Designing a nanobody against Sm D2

The binder covers a surface built mostly from beta strands on small nuclear ribonucleoprotein Sm D2 from Lotharella, where hydrophobic side chains lie among polar and charged ones.

Target sequence: MDDNNSKFGSGPFILLKKSLTASAKIYVLTNDHHKFTGYLRSFDKHCNLIIENVTEIWHEKKKNNKKIITKEKYSPIIFLRGDTIIIVSKFHAN

Starting nanobody: QVQLQESGGGLVQPGGSLRLSCAASGSTSGIDINGWYRQAPGKQRELVAAIRRDGSTIYADSVKGRFTISRDNAKNTVYLQMNSLKPEDTAVYYCTATVNSISKRYWGQGTQVTVSS

Folding the sequences together gives this model.
């Protein structure tokens, strides 16, 4: 039982292992409030990620905070540093 | 536009070492990520290693501890040091460079690595 209940195996590392094996699409939120979706290709013990076919979405405020603009960008590959990641989850499309 | 040329492949015995080089030319200042992929006959191309502009690196599990990616910015050259080579490492190795500002990934032509007695 103790061998199957690792403290370091819960949360994002379990999800990352499963997502890598399944070549699954994941969702990542970073501390600058950027949102990334794409296919996980590699990760390490620091939660650094290589993700392919990435859609990145974020919001910018205009001067005087009167307007919020949504930005979107495609990248063929993104290397995300683990220390910038807030949330990793399964990507759920309609 | 970026052009990439691999070199350093060849035939090597199991347990041996090779160092692959990837020379970049053209508009290289915008490269955000350099990488190495490999493709064995009848298999899908797979990521081997990547290095980010800030020097952070990541590796496929199958090569961790044996392969090292590095970059010499003065020479616009990326290296893959491959140690303790196994027959399973036999593949064509491709280098890549990605410029995220224009959402473009460039590929080299590939270099053959063969690990056999």
């Amino acid at each position: 039982m103790d061998d199957n209940n690792s403290k370091f195996g819960s949360g994002p590392f379990i999800l990352l292992k499963k997502s890598l094996t399944a070549s699954a699409k994941i969702y990542v939120l970073t501390n600058d409030h950027h949102k990334f979706t794409g296919y996980l290709r590699s990760f390490d013990k620091h939660c650094n990620l290589i993700i392919e076919n990435v859609t990145e979405i974020w919001h910018e405020k205009k001067k005087n905070n009167k307007k919020i603009i949504t930005k979107e960008k495609y990248s063929p590959i993104i290397f995300l540093r683990g220390d910038t990641i807030i949330i990793v989850s399964k990507f759920h499309a309609n | 536009q970026v052009q990439l040329q691999e070199s350093g492949g060849g035939l090597v015995q199991p347990g041996g070492s090779l160092r692959l080089s990837c020379a970049a030319s053209g508009s290289t200042s915008g490269i955000d990520i350099n990488g190495w992929y490999r493709q064995a006959p009848g298999k899908q191309r797979e990521l081997v290693a990547a290095i980010r502009r800030d020097g952070s690196t990541i590796y496929a599990d199958s090569v961790k501890g044996r392969f090292t990616i590095s970059r010499d910015n003065a020479k616009n050259t990326v290296y893959l040091q491959m140690n303790s080579l196994k027959p399973e490492d036999t593949a064509v190795y491709y280098c890549t460079a990605t410029v995220n500002s224009i959402s473009k990934r460039y590929w080299g032509q590939g270099t053959q690595v063969t690990v056999s007695s």

Numbering runs sequentially along each chain rather than following an antibody scheme. Every structure and outcome here comes from computation, and none from an assay.

At the start, the binder's CDR1 rests Ile33 on target Ile77, Ile78 and Phe79. CDR2 reaches from target Ser42 to Arg81, while CDR3 lies along Tyr74, Pro76 and Ile77. Each design is made from, and compared with, the best so far, called the template.

How does Ser103Glu change affinity for the target? It is predicted to lower it sharply. In the template, this CDR3 serine lies against target Tyr74 and hydrogen bonds to its backbone. Glutamate is longer and charged, and may fit poorly there, but the design cannot be placed reliably enough to tell. Serine stays.

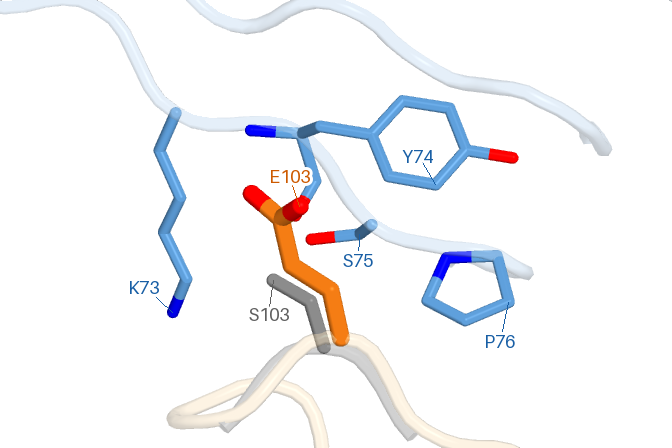
Ser103Glu laid onto the template's pose near target Tyr74 and Pro76, with the old side chain gray, the new one orange and target residues blue. Each close-up shows one of several predicted models, with close polar atoms joined by dashes; the text follows the consensus of the predictions, so the two can differ.

Is the Arg52Gly/Ser103Tyr design predicted to bind more strongly? No, it is predicted to bind more weakly. Arg52 in CDR2 contacts target Phe79 and Arg81 and hydrogen bonds to the Phe79 backbone. Glycine removes that side chain, while tyrosine adds a large ring where serine met target Tyr74. The new arrangement is uncertain, and either mutation could be responsible. Neither is kept.

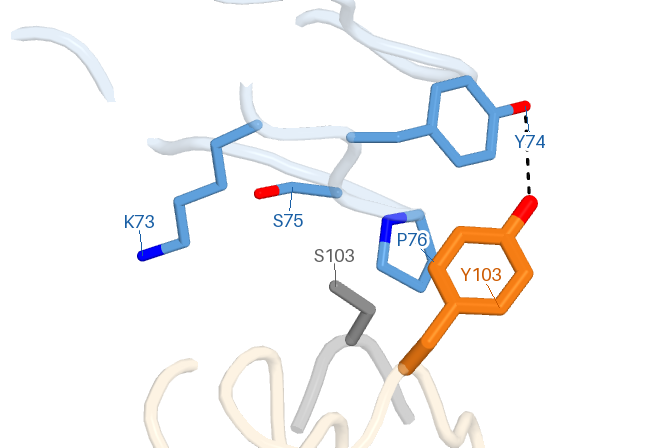
Ser103Tyr with target Lys73, Tyr74, Ser75 and Pro76.

How does Arg52Asn/Arg105Met alter the interaction with the target? The modelled interaction is enhanced, and this design becomes the template. Binder Asn52 stays against target Phe79 but loses arginine's hydrogen bond and its contact with Arg81. In CDR3, Met105 gives up a salt bridge to target Glu52, keeps Pro76 and adds Ile77. A flexible, nonpolar chain plausibly suits that hydrophobic patch, although the gain cannot be assigned to either mutation alone.

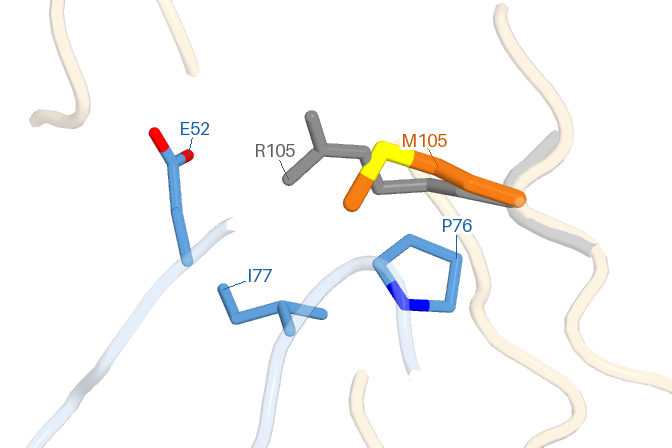
Arg105Met beside target Glu52, Pro76 and Ile77.

Is Ser56Arg likely to gain or lose affinity? Likely neither; predicted affinity holds, and the template stays. Both residues at this CDR2 position rest on target Phe79. Arginine brings a positive charge close to target Arg81, and binder Asp54 loses its salt bridge to that residue. These apparent drawbacks have little net effect.

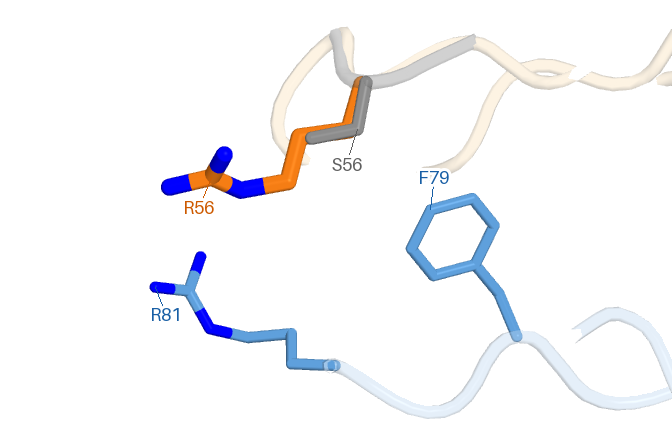
Ser56Arg with target Phe79 and Arg81.

What does Ala50Leu/Lys104Arg do to affinity? It lowers predicted affinity greatly, and both mutations are dropped. Ala50 in CDR2 sits against target Ile50, whereas Lys104 in CDR3 only grazes Pro76. Leucine may crowd a space that alanine fits, but with paired mutations and no dependable structure, that remains a guess.

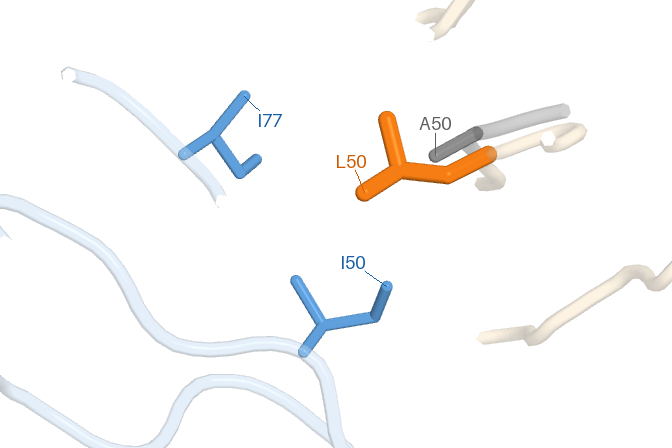
Ala50Leu near target Ile50 and Ile77.

Is Ser103Glu predicted to bind more strongly when made on the current template? No, the computed binding is weaker, so serine stays. Glutamate still lies against target Tyr74, but the hydrogen bond to its backbone disappears. A carboxylate cannot donate a hydrogen bond as a hydroxyl can, and its size or charge may also be unwelcome here.

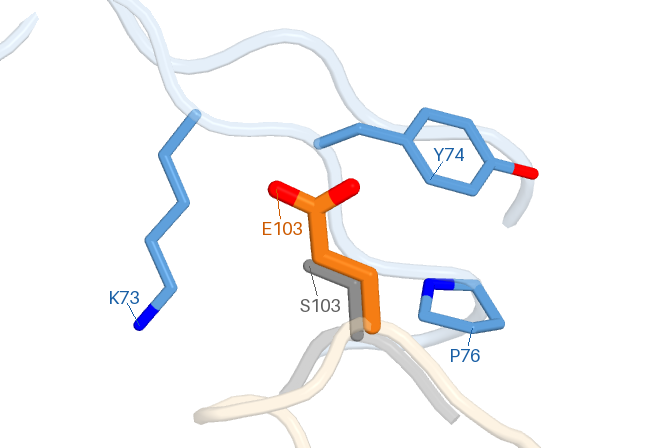
Ser103Glu beside target Lys73, Tyr74 and Pro76.

How does Lys104Val/Met105Trp alter the interaction? The predicted interaction is greatly diminished, and the template stands. Valine, like lysine, only brushes target Pro76. Tryptophan keeps methionine's contacts with target Pro76 and Ile77 and adds Glu52, but binder Ser103 no longer rests on target Tyr74. The bulky ring may displace CDR3, or valine may change the loop's shape.

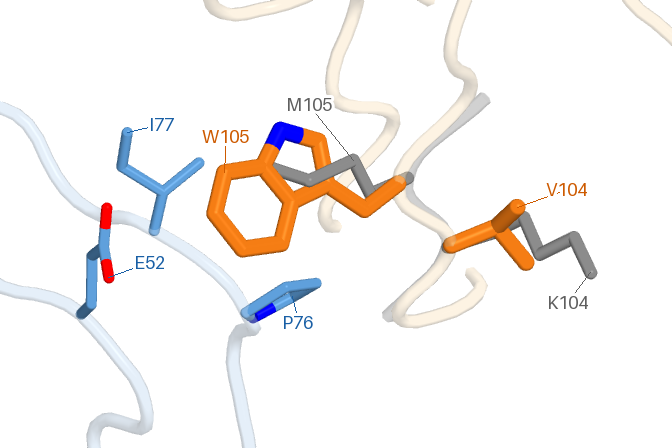
Lys104Val/Met105Trp with target Glu52, Pro76 and Ile77.

Would Asn100Trp gain or lose affinity? It is expected to lose a great deal and is not kept. In CDR3, Asn100 hydrogen bonds through its own backbone to target Lys73 and also bonds to the backbone of Ile77. Tryptophan keeps a bond to Ile77 and leans on Ile78, but the Lys73 link is lost. A compact polar residue probably seats the loop better along this strand.

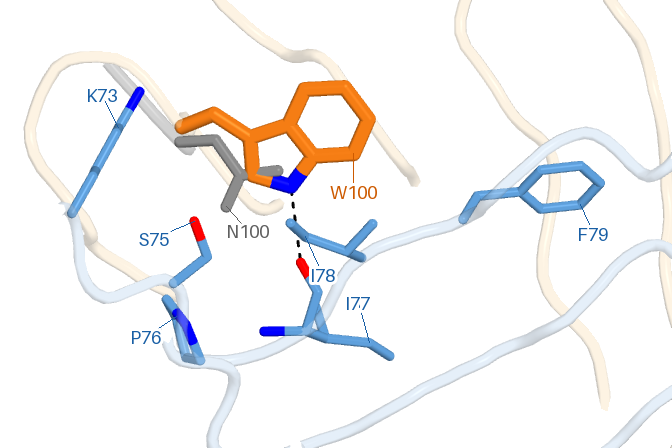
Asn100Trp near target Lys73, Ile77 and Ile78.

How does Asn52Tyr/Thr98Asn change affinity? Predicted affinity falls steeply, so neither mutation carries forward. Binder Asn52 touches target Phe79, and Thr98 in CDR3 lies on Pro76 and Ile77. Tyrosine adds bulk, while asparagine takes away a methyl group suited to nonpolar neighbors. Either could matter, and the design has no trustworthy placement to inspect.

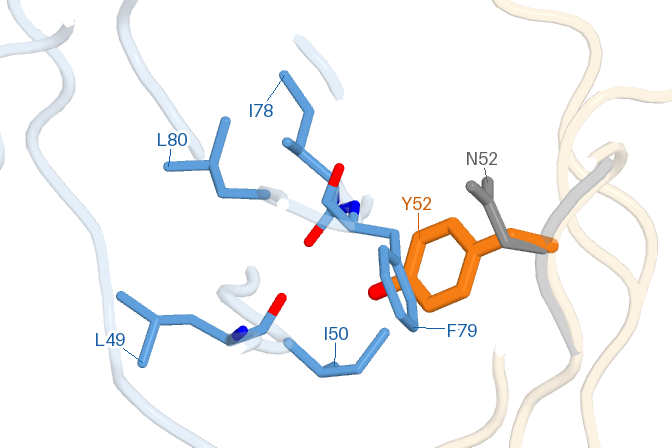
Asn52Tyr laid onto the template's pose near target Ile50, Ile78 and Phe79.

Is Asn52Met predicted to bind more strongly? No, it is expected to bind more weakly, and asparagine stays. Methionine still meets target Phe79, but binder Ala50 loses contact with target Ile50, and binder Ile58 with Phe79. The replacement seems to disturb how the rest of CDR2 sits, even though methionine often pairs well with aromatic rings.

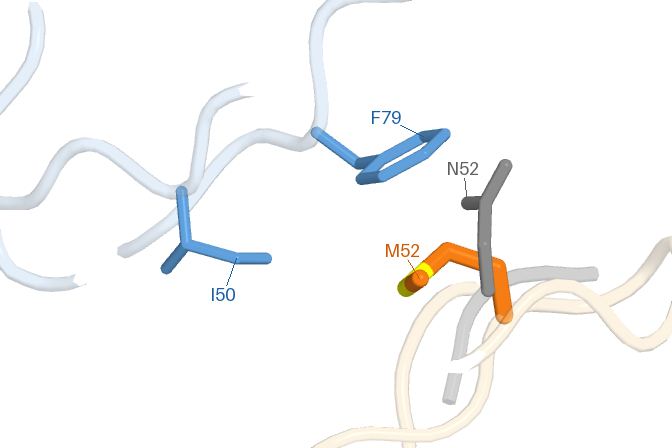
Asn52Met with target Ile50 and Phe79.

What effect does Ile58Val have on the interaction? The modelled interaction is diminished, leaving the template unchanged. Ile58 in CDR2 touches target Ser42, Phe43, Asp44, Asn48, Leu49, Ile50 and Phe79. Valine, a carbon smaller, retains only Ser42 and Ile50. It appears to give up packing without gaining anything in return.

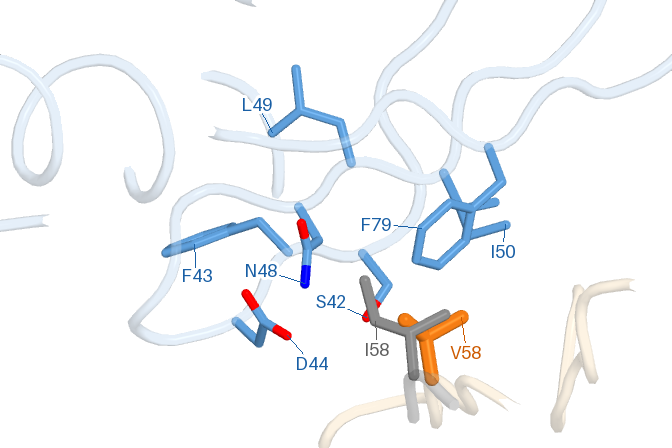
Ile58Val among target Ser42, Phe43, Ile50 and Phe79.

Is Thr57Leu/Ser103Thr likely to gain or lose affinity? A large loss is predicted, and both mutations are dropped. In CDR2, Thr57 only skims target Asp44, and leucine adds a faint touch on Phe79. Binder Thr103 stays against target Tyr74 but lacks serine's hydrogen bond, perhaps because its added methyl reorients the hydroxyl. The leucine may share responsibility.

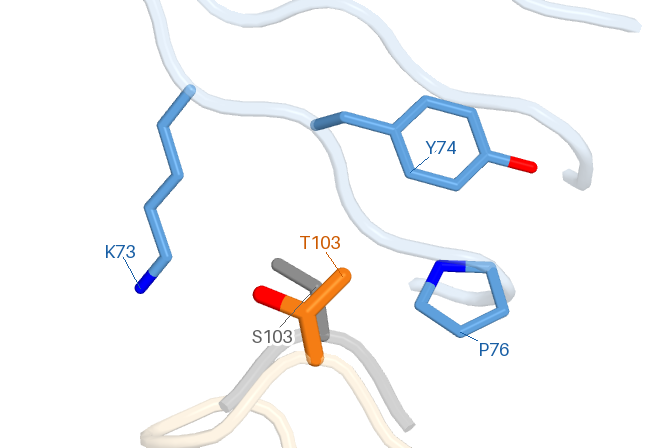
Ser103Thr beside target Lys73, Tyr74 and Pro76.

How does Ala50Val/Ser103Gly change affinity? It leaves predicted affinity about the same, so the template stays. Valine preserves alanine's contact with target Ile50. Glycine loses the hydrogen bond to target Tyr74 and only grazes that residue and Pro76. Unless valine offsets a loss, small size may matter more at binder position 103 than the bond itself.

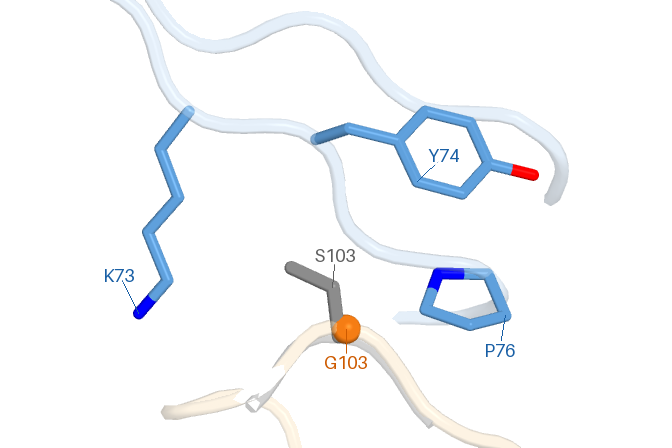
Ser103Gly with target Lys73, Tyr74 and Pro76.

Is Ile58Gly predicted to bind more strongly? Yes, the computed binding is stronger, and this design becomes the template. Isoleucine's broad contacts shrink to light touches on target Ser42, Ile50 and Phe79. Binder Leu47 and Ala50 leave target Ile50 for Ile77 and Phe79, respectively, and binder Asp54 loses its salt bridge to Arg81. Removing the side chain may let the binder settle in a way that trimming it to valine does not.

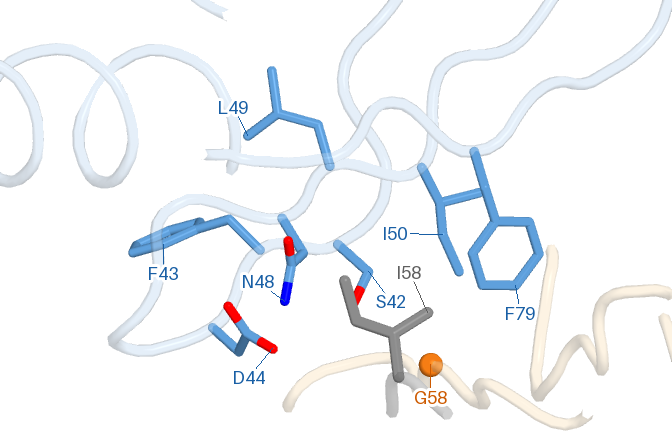
Ile58Gly among target Ser42, Phe43, Ile50 and Phe79.

How does Tyr59Val/Asn100Leu alter the interaction? The predicted interaction is severely diminished, and neither mutation is kept. Tyr59 in CDR2 hydrogen bonds to target Ser42 through its backbone, which valine could in principle also do. Leucine lacks the polar amide of binder Asn100, a residue bonded to target Lys73 and Ile77. That loss is a plausible cause, but the mutations are not separated and the new contacts are uncertain.

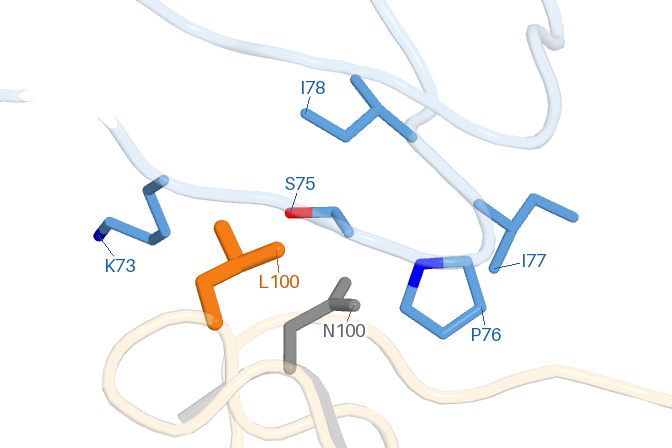
Asn100Leu near target Lys73, Pro76 and Ile77.

Would Ser56Tyr gain or lose affinity? It is predicted to lose heavily, so serine stays against target Phe79. No reliable binding geometry emerges. Since arginine is tolerated here on an earlier template, size alone is an unlikely explanation; the rigid ring or the altered seating of CDR2 may matter.

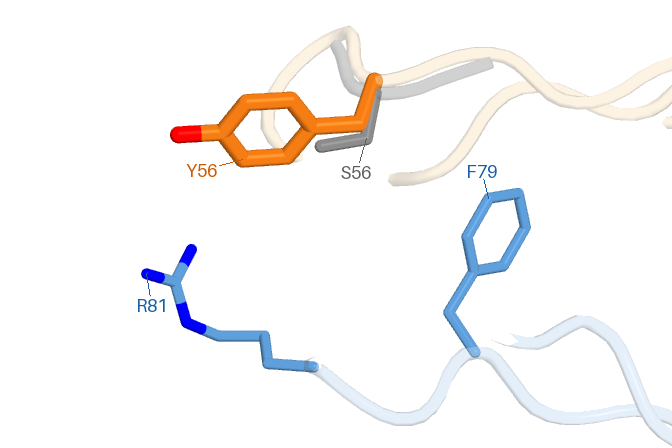
Ser56Tyr laid onto the template's pose beside target Phe79 and Arg81.

What does Asn52Thr do to affinity? It lowers predicted affinity sharply and is discarded. Asparagine rests on target Phe79, whereas the threonine design cannot be placed with confidence. Threonine is similar in size but branches next to the backbone, which may distort CDR2. Together with the methionine result, this suggests that asparagine's particular shape or amide matters.

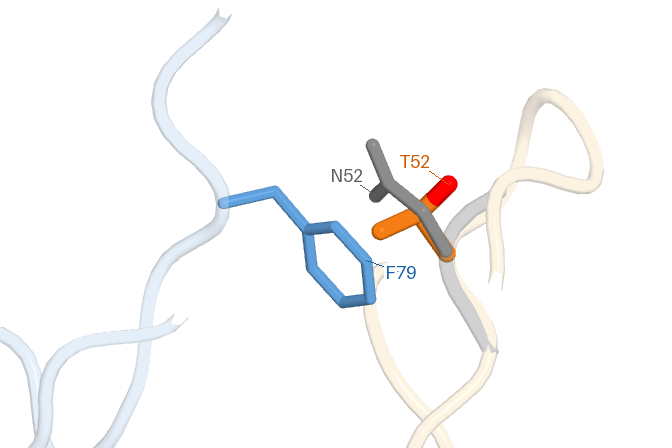
Asn52Thr laid onto the template's pose beside target Phe79.

The best design overall is Arg52Asn/Ile58Gly/Arg105Met. It is predicted to be far better than the start, and its interface is modelled with confidence.

Final sequence: QVQLQESGGGLVQPGGSLRLSCAASGSTSGIDINGWYRQAPGKQRELVAAINRDGSTGYADSVKGRFTISRDNAKNTVYLQMNSLKPEDTAVYYCTATVNSISKMYWGQGTQVTVSS

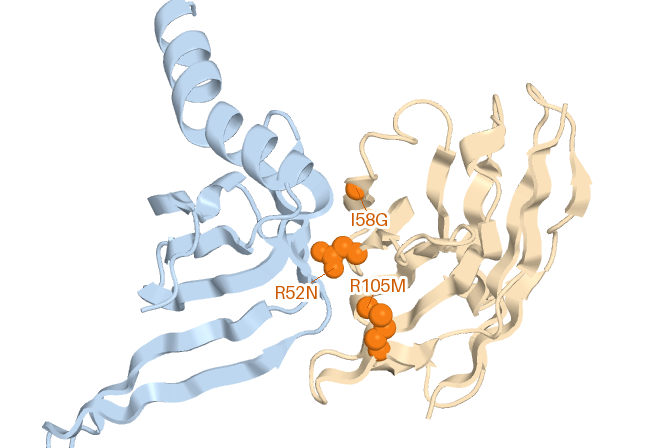
The final complex, with the target pale blue, the binder pale orange and side chains that differ from the start as orange spheres.

The predictions favor a binder that covers the target's hydrophobic stretch from Pro76 to Phe79. Binder Ile33, Leu47, Thr98 and Met105 gather around target Ile77, while Ala50, Asn52 and Ser56 meet target Phe79. Hydrogen bonds border this patch, joining binder Tyr37 to target Glu52, Tyr59 to Ser42, Lys64 to Phe43, Asn100 to Lys73 and Ile77, and Ser103 to Tyr74.

On the binder, the preferred choices are asparagine at 52 and 100, glycine at 58, small residues at 50 and 103, and methionine at 105, whose benefit is seen only together with Asn52. Serine or arginine can serve at 56, and the starting salt bridges appear dispensable. The predictions argue against glutamate at 103, large rings at 56 or 100, methionine or threonine at 52, and valine at 58. Leucine at 50 and tryptophan at 105 also look unfavorable, though each appears only alongside another mutation.